# Fitting a nanobody to a winged helix protein

The surface covered by this nanobody consists of an alanine-rich helix, a second helix bearing acidic side chains, and a short stretch where proline, phenylalanine and aspartate follow one another. It belongs to the target, a winged helix DNA-binding domain-containing protein from Microbacterium. The structures and outcomes described here were all computed, and none was measured.

Target sequence: MSDVARFLPLSHRSPDDVTTPDRRAQIAALLALAAPVFDAASSDRRRAFLDEAGLSRDIGGGAALGEVADEIAQGRRRSIRELTAVTRAYLGLPGDRPPLPFDIAGAVALAAGAKAPFARRAAIAGHTVRATDAGWTFGRGPEISASADDIVAFLTGVSDTPPRRTRIS

Starting nanobody: QVQLVETGGGLVQPGGSLRLSCTASGFTFEIYITTWYRQAPGKQRELVAVIVAASGYTNYTDSVRGRFTISRDNTKNMVYLQMNSLKPEDTAVYYCNVGSLGSWGQGTQVTVSS

Predicted starting complex, target first:
């Protein structure tokens, strides 16, 4: 076998690939998860979702969300900022939506923790933040915890309920 | 219009395995997002797994993570759901869905009972 590049670690990737992760797949997956709830919603709720997600120009509020997801998966590269916007919109859907995929929740929580308004960053500063239902943590210090959805909702401003001190049992 | 056909369902004992297949006419799975959903009697349809064709990204609902695997065979234009360690709670009709399709097919019944 001579295709060693396919099995090498990240060092075989271009510098742009390493420094600018592409979030297309995660956004597309999240929209596919949202679609049953979105497609059944009123036109006002569908519009609100698209505005929050930064997708109003893509489909105008009347098209099936699965079509948008397919277009995104096949389109241009997408940023963590774009994934965060879609994640905020997703968290605003009714509670019968699936929980955020753990990798999406982790990526958004980390990015939002760095960019959130000072008060929200201060609420987590000096703590280890643990997602009780997911396999990720970040930060250092005494542990605070919540579900992955709740952590992301707090850090992105969807909820005002911060993670709480982890009970030691 | 594209039609999806689910196969591979059946009756199995707890702890057993089944492999569901999703096939389609008129497009290839290489360009589309495919999801598996399930619906138990009296319950809402729920997501089971998703695969994004362009990257191979996969994800699962918590109740099946580690037991179910979604995959794609581009040479056969097939999407699969491998279900291991089946539990009575997995009993449902299973549906595949591809991107922009707006309707649900007939699905395939999976029944897990002792």
């Amino acid at each position: 076998m001579s295709d060693v590049a396919r099995f090498l670690p990240l060092s075989h990737r271009s510098p742009d690939d390493v420094t600018t992760p592409d979030r297309r797949a995660q956004i597309a997956a999240l929209l596919a998860l949202a679609a049953p709830v979105f497609d059944a919603a009123s036109s006002d709720r569908r519009r609100a979702f698209l505005d929050e997600a930064g997708l109003s120009r893509d489909i105008g509020g009347g098209a099936a969300l699965g079509e948008v997801a397919d277009e995104i998966a096949q389109g241009r590269r997408r940023s963590i900022r774009e994934l965060t916007a879609v994640t905020r919109a997703y968290l605003g859907l009714p509670g019968d939506r699936p929980p955020l995929p753990f990798d999406i929740a982790g990526a958004v929580a980390l990015a939002a923790g760095a960019k959130a308004p000072f008060a929200r960053r201060a609420a987590i500063a000096g703590h280890t933040v643990r997602a009780t239902d997911a396999g990720w943590t970040f930060g250092r210090g005494p542990e605070i915890s919540a579900s992955a959805d709740d952590i992301v909702a707090f850090l992105t401003g969807v909820s005002d309920t911060p993670p709480r001190r982890t009970r030691i049992s | 219009q594209v039609q999806l056909v689910e196969t591979g369902g059946g009756l199995v004992q707890p702890g057993g395995s089944l492999r569901l297949s999703c096939t389609a006419s008129g497009f290839t799975f290489e360009i589309y997002i495919t999801t598996w959903y399930r619906q138990a009697p009296g319950k809402q349809r729920e997501l089971v797994a998703v695969i994004v064709a362009a990257s191979g990204y996969t994800n699962y609902t918590d109740s099946v993570r580690g037991r179910f695997t979604i995959s794609r065979d581009n040479t056969k234009n097939m999407v699969y759901l491998q279900m291991n360690s089946l539990k009575p709670e997995d009993t449902a009709v299973y549906y595949c869905n591809v991107g922009s399709l707006g309707s649900w097919g007939q699905g395939t019944q999976v029944t897990v009972s002792s």

Residues are numbered sequentially along each chain, with no antibody numbering scheme. At the outset, the binder's CDR2 lay against the target's alanine-rich helix around Ala25 and Ala29 and reached across to Asp103. CDR1 and CDR3 met the acidic helix near Asp70, while framework residues touched the target's Leu33 and Phe102. Each trial modified the best design so far, called the current lead, and was compared with it.

## Trial 1: I33F and N59S

The binder's Ile33, in CDR1, rested against the target's Ala28 and Ala69. Its Asn59, in CDR2, touched the target's Pro101 and hydrogen-bonded to Asp103. With phenylalanine and serine in their places, the design ranked far lower and could not be placed reliably on the target. The ring may have been too bulky or the serine too short, but the paired changes left this unresolved.

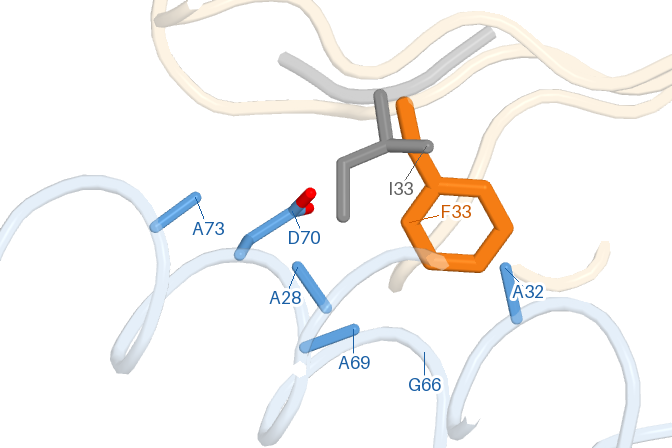
I33F is shown near Ala28, Ala69 and Asp70, with the old side chain gray, the new one orange and target residues blue. Only one of the repeated predictions is pictured each time, with dashes for its possible hydrogen bonds; the discussion ignores those that don't recur across predictions.

## Trial 2: T35I

Thr35, in the binder's CDR1, had no consistent contact with the target. Isoleucine here gave a poorer predicted binder with an uncertain pose. No lost contact explained the result.

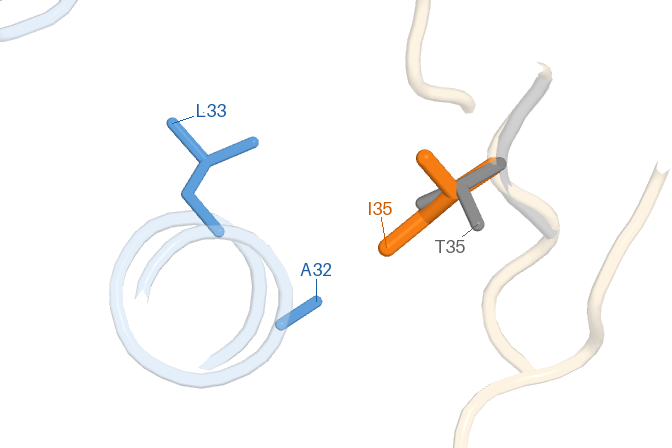
T35I is overlaid on the earlier pose beside the target's Ala32 and Leu33.

## Trial 3: Y57N

The binder's Tyr57, in CDR2, lay across the target's Ala25, Gln26, Ala29 and Asp103, and hydrogen-bonded to that aspartate. When it became asparagine, the modelled interface deteriorated sharply and no dependable pose remained. Asparagine can donate hydrogen bonds, but it probably lacked the reach and the broad face to span this patch.

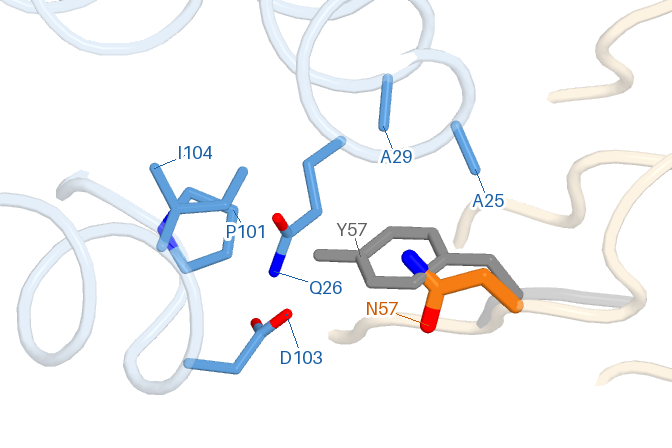
Y57N is superimposed on the earlier pose near the target's Ala25, Gln26, Ala29 and Asp103.

## Trial 4: Y57N and N59I

These changes replaced both binder residues that hydrogen-bonded to the target's Asp103: Tyr57, which also covered the alanine-rich helix, and Asn59, which touched Pro101. The variant ranked far lower, with no settled placement. Since Y57N alone had a similar effect, little could be learned about isoleucine at 59.

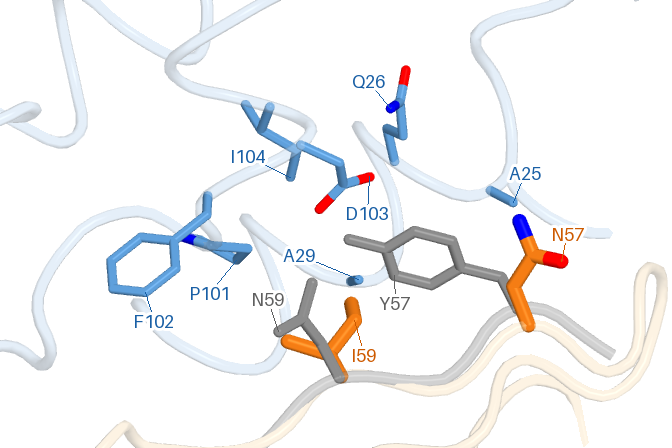
Y57N and N59I are laid onto the earlier pose near the target's Ala29, Pro101 and Asp103.

## Trial 5: Y57F

Phenylalanine kept the ring of the binder's Tyr57, which lay on the target's Ala25, Gln26 and Ala29, and removed only the hydroxyl. The result was a much poorer predicted binder whose pose was unreliable. A ring alone was apparently insufficient, most likely because the hydroxyl supplied the hydrogen bond to the target's Asp103.

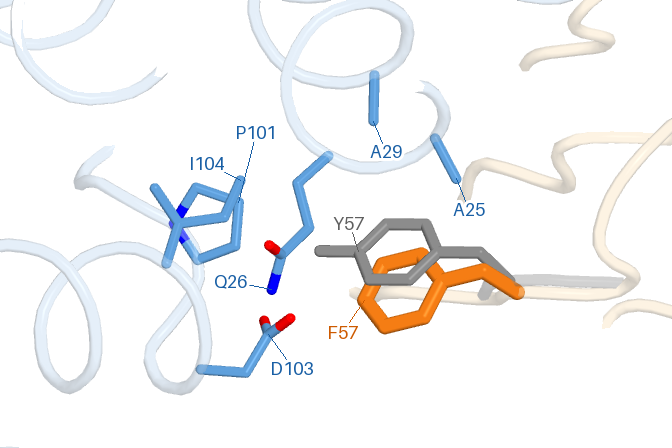
Y57F is overlaid on the earlier pose with the target's Ala25, Gln26, Ala29 and Asp103.

## Trial 6: I33F and N59T

Phenylalanine again replaced the binder's Ile33, which touched the target's Ala28 and Ala69, while threonine replaced Asn59, the partner of the target's Pro101 and Asp103. The modelled interface deteriorated greatly, leaving no trustworthy pose. Crowding by the ring would fit both this trial and the first, although I33F was never tested alone.

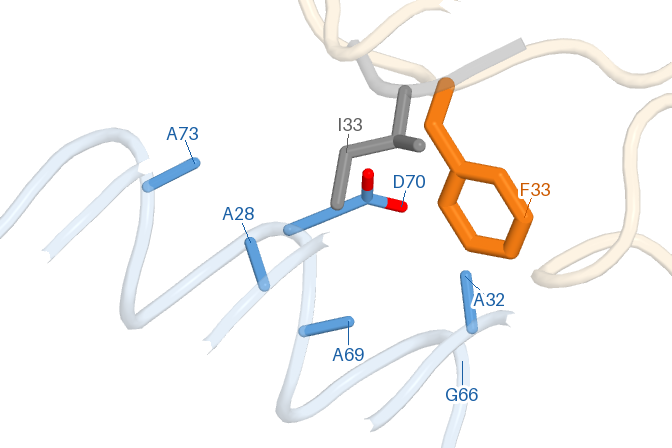
I33F is shown among the target's Ala28, Ala32, Ala69 and Asp70.

## Trial 7: N59G

Glycine removed the side chain with which the binder's Asn59 met the target's Pro101 and Asp103. This design ranked far lower and had no well-defined position on the target. Leaving Pro101 uncovered, with nothing to replace the lost hydrogen bond, was a plausible cause, as was a more flexible backbone.

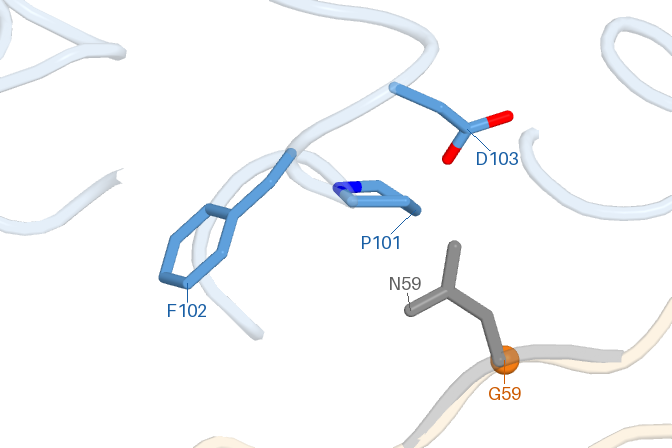
N59G is superimposed on the earlier pose beside the target's Pro101, Phe102 and Asp103.

## Trial 8: G99S

The binder's Gly99, in CDR3, only grazed the target's Gly66, Glu67 and Asp70. Serine made the design a much better predicted binder, and it became the current lead. The new residue sat against the target's Gly66 and hydrogen-bonded to Asp70. A small polar side chain probably filled unused space while giving the carboxylate a partner.

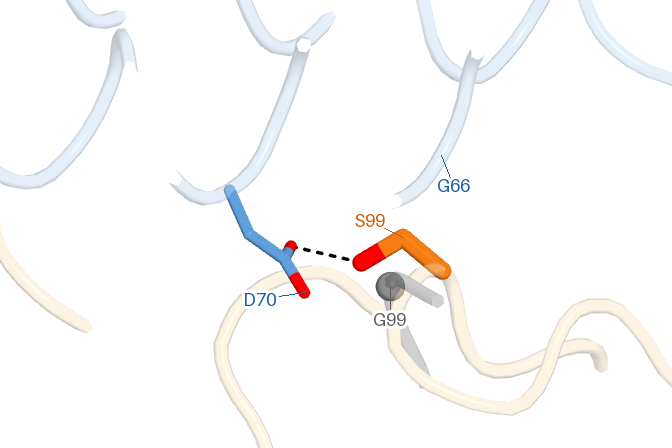
G99S is shown with the target's Gly66 and Asp70.

## Trial 9: Y32H and S99N

In the current lead, the binder's Tyr32, in CDR1, touched the target's Asp70 and Gln74 and hydrogen-bonded to the latter. Ser99 contacted the target's Gly66 and Asp70. With histidine and asparagine substituted, the modelled interface improved, and both changes were carried forward.

His32 packed against the target's Asp70 and hydrogen-bonded to it. Asn99 reached the target's Ala32, touching it and bonding to its backbone, and the binder's Ile31 gained contact with Gln74. Histidine may have taken over the aspartate as asparagine linked to the other helix, but neither change could be credited separately.

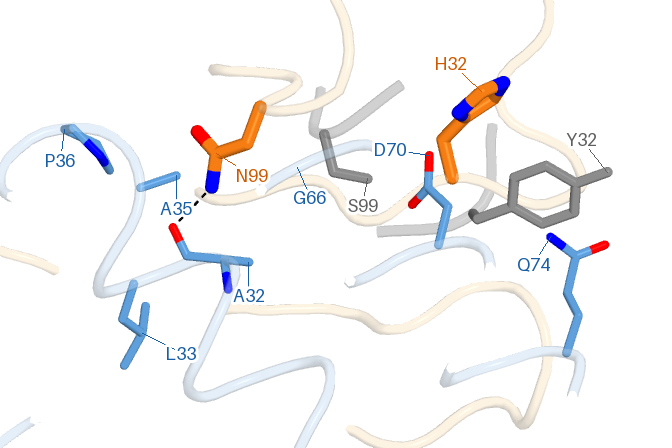
S99N and Y32H are shown near the target's Ala32, Gly66, Asp70 and Gln74.

## Trial 10: I33T and A54G

The binder's Ile33 now touched the target's Ala28, Ala32 and Ala69, and its backbone hydrogen-bonded to Asp70. Ala54, in CDR2, rested on the target's Ala73. The threonine and glycine variant ranked far lower and was set aside.

Thr33 kept the backbone bond and added another to Asp70, but gave up the alanine contacts, and Gly54 made no lasting contact. The binder's Ala53 gained packing on Asp70, while His32 lost its packing there and Tyr57 lost its packing on Asp103. Reduced nonpolar contact or a looser CDR2 might have been responsible.

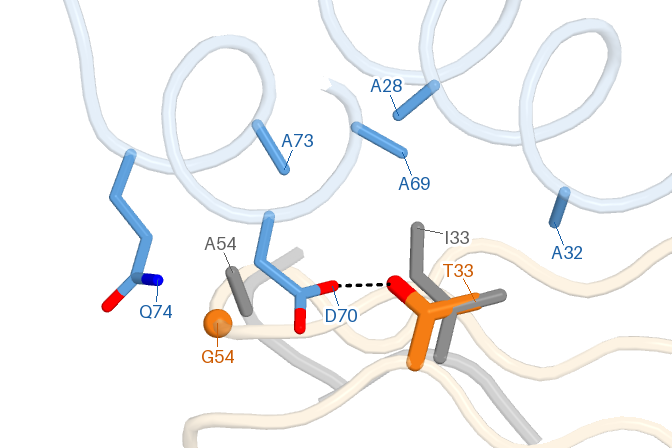
I33T and A54G are shown near the target's Ala28, Ala69, Asp70 and Ala73.

## Trial 11: I33T and N59V

Threonine again replaced the binder's Ile33, with its alanine contacts and backbone bond to the target's Asp70. This time valine replaced Asn59, which met the target's Pro101 and Asp103. The design was a better predicted binder and took over as the current lead.

Thr33 bonded to Asp70 as in the previous trial. Val59 gave up the bond to Asp103 and packed on the target's Leu33 and Pro101, a nonpolar pair well suited to it. The binder's Ile31 gained a backbone hydrogen bond to Gln74, Val52 reached Ala28, and Asn99 bonded to the backbone of Gly66.

The packing of His32 on Asp70, Ala54 on Ala73 and Tyr57 on Asp103 disappeared here too, so those losses alone could not explain trial 10. The contrast suggested that Gly54 was harmful, Val59 helpful, or both.

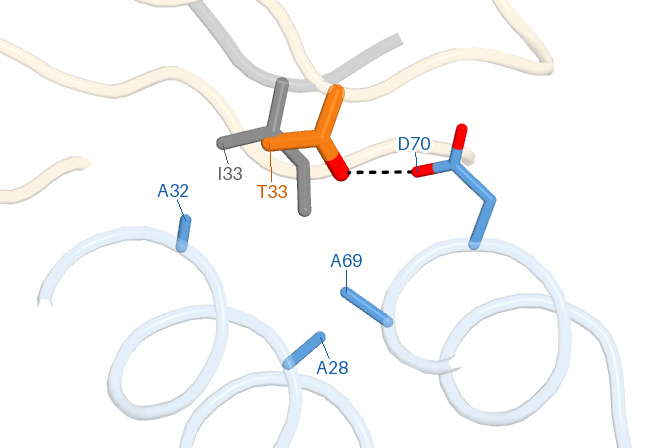
I33T is shown with the target's Ala28, Ala32, Ala69 and Asp70.

## Trial 12: Y57T

The binder's Tyr57 still covered the target's Ala25, Gln26 and Ala29 and hydrogen-bonded to Asp103. Threonine caused the modelled interface to deteriorate severely, and the pose became uncertain. Its hydroxyl presumably sat too close to the backbone to stand in for that of tyrosine.

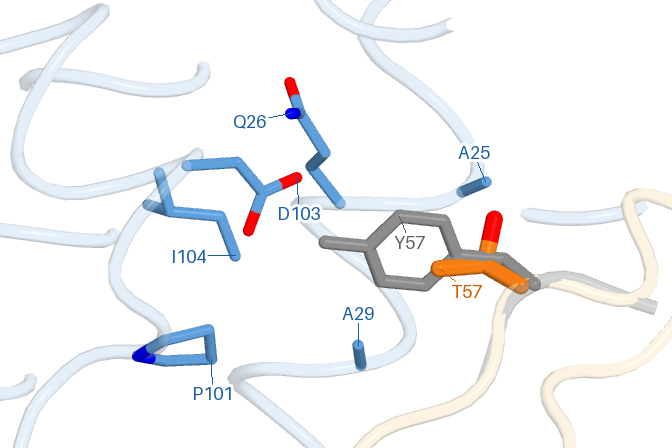
Y57T is laid onto the earlier pose near the target's Ala25, Gln26, Ala29 and Asp103.

## Trial 13: S55Y and Y57N

Tyrosine replaced the binder's Ser55, a CDR2 residue that just brushed the target's Ala25, and asparagine replaced Tyr57, the bridge from that helix to Asp103. The variant ranked far lower, without a credible pose. A nearby tyrosine evidently did not make up for losing the original.

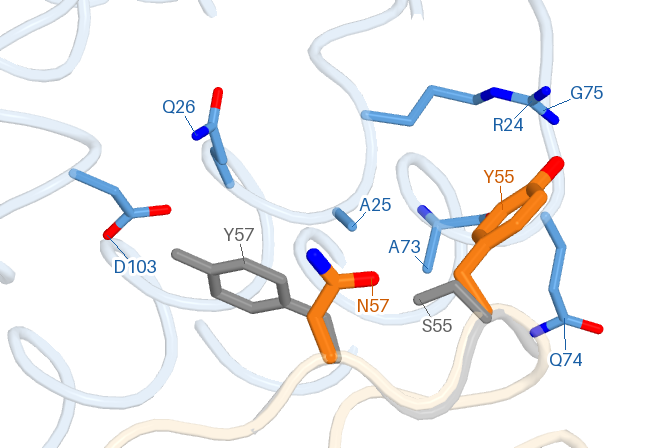
Y57N and S55Y are overlaid on the earlier pose near the target's Ala25, Gln26, Gln74 and Asp103.

## Trial 14: S55A and Y57R

The binder's Ser55, at the edge of the target's Ala25, became alanine, and Tyr57, bonded to the target's Asp103, became arginine. This was a far poorer predicted binder that could not be positioned with confidence. Arginine can pair with aspartate, but its flexible chain may have covered the alanines badly. A contribution from S55A could not be excluded.

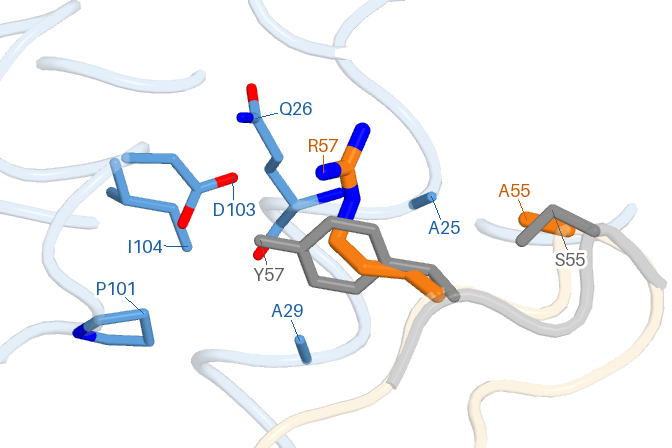
Y57R and S55A are superimposed on the earlier pose near the target's Ala25, Ala29 and Asp103.

## Trial 15: V52W

The binder's Val52, in CDR2, sat against the target's Ala28 and Ala29. With tryptophan, the design ranked far lower and had no reliable pose. Alanines let a partner come close to the helix, so there was probably no room for such a large ring.

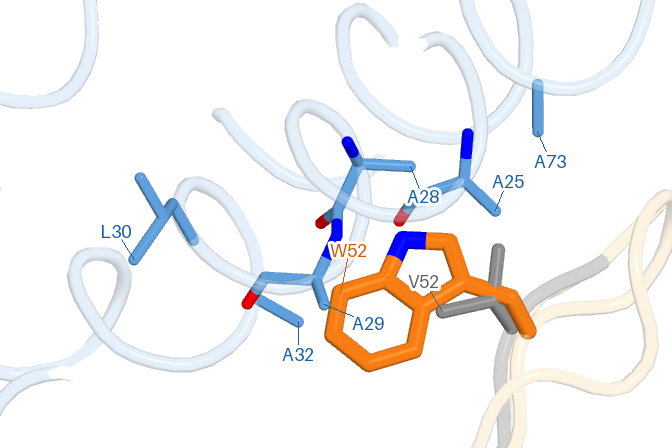
V52W is laid onto the earlier pose beside the target's Ala25, Ala28, Ala29 and Ala32.

## The overall best design

The design from trial 11 was the best, ranking far higher than the start with a confidently predicted interface. It carried Y32H, I33T, N59V and G99N, the last reached by way of serine.

Final nanobody: QVQLVETGGGLVQPGGSLRLSCTASGFTFEIHTTTWYRQAPGKQRELVAVIVAASGYTVYTDSVRGRFTISRDNTKNMVYLQMNSLKPEDTAVYYCNVNSLGSWGQGTQVTVSS

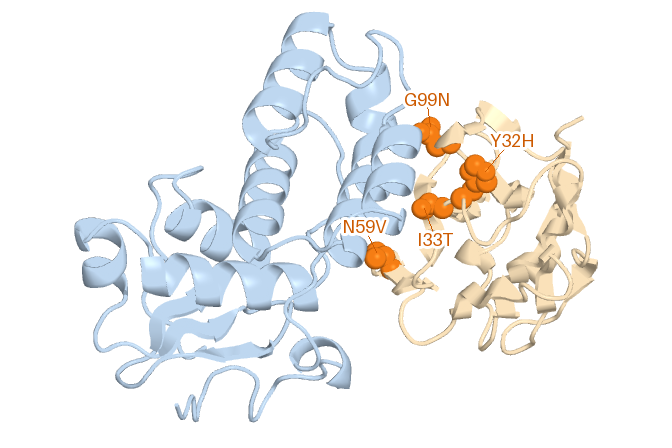
The whole final complex is shown with the target pale blue, the binder pale orange and the side chains that differ from the start as orange spheres.

## What this target wants from a binder

On the acidic helix, the predictions favored small or medium polar side chains. The binder's His32, Thr33 and Ser100 all hydrogen-bonded to the target's Asp70, Ile31 held Gln74, and Asn99 bonded to the backbone of Gly66. Giving position 99 a polar side chain was the only gain traced to a single change.

Across the alanine-rich helix, they favored tyrosine at binder position 57, with its ring on the helix and its hydroxyl available to the target's Asp103. Compact nonpolar residues suited the neighboring surface, with Val52 on the target's Ala28 and Ala29, and Val59 on Leu33 and Pro101. The framework residues Tyr37, Leu47 and Arg65 completed the interface on the target's Pro36, Leu33 and Phe102, respectively.

The predictions argued against every tested replacement of the binder's Tyr57, and against tryptophan at 52, glycine at 59 and isoleucine at 35. Phenylalanine at 33 and glycine at 54 were also suspect, though each was tested only alongside another change.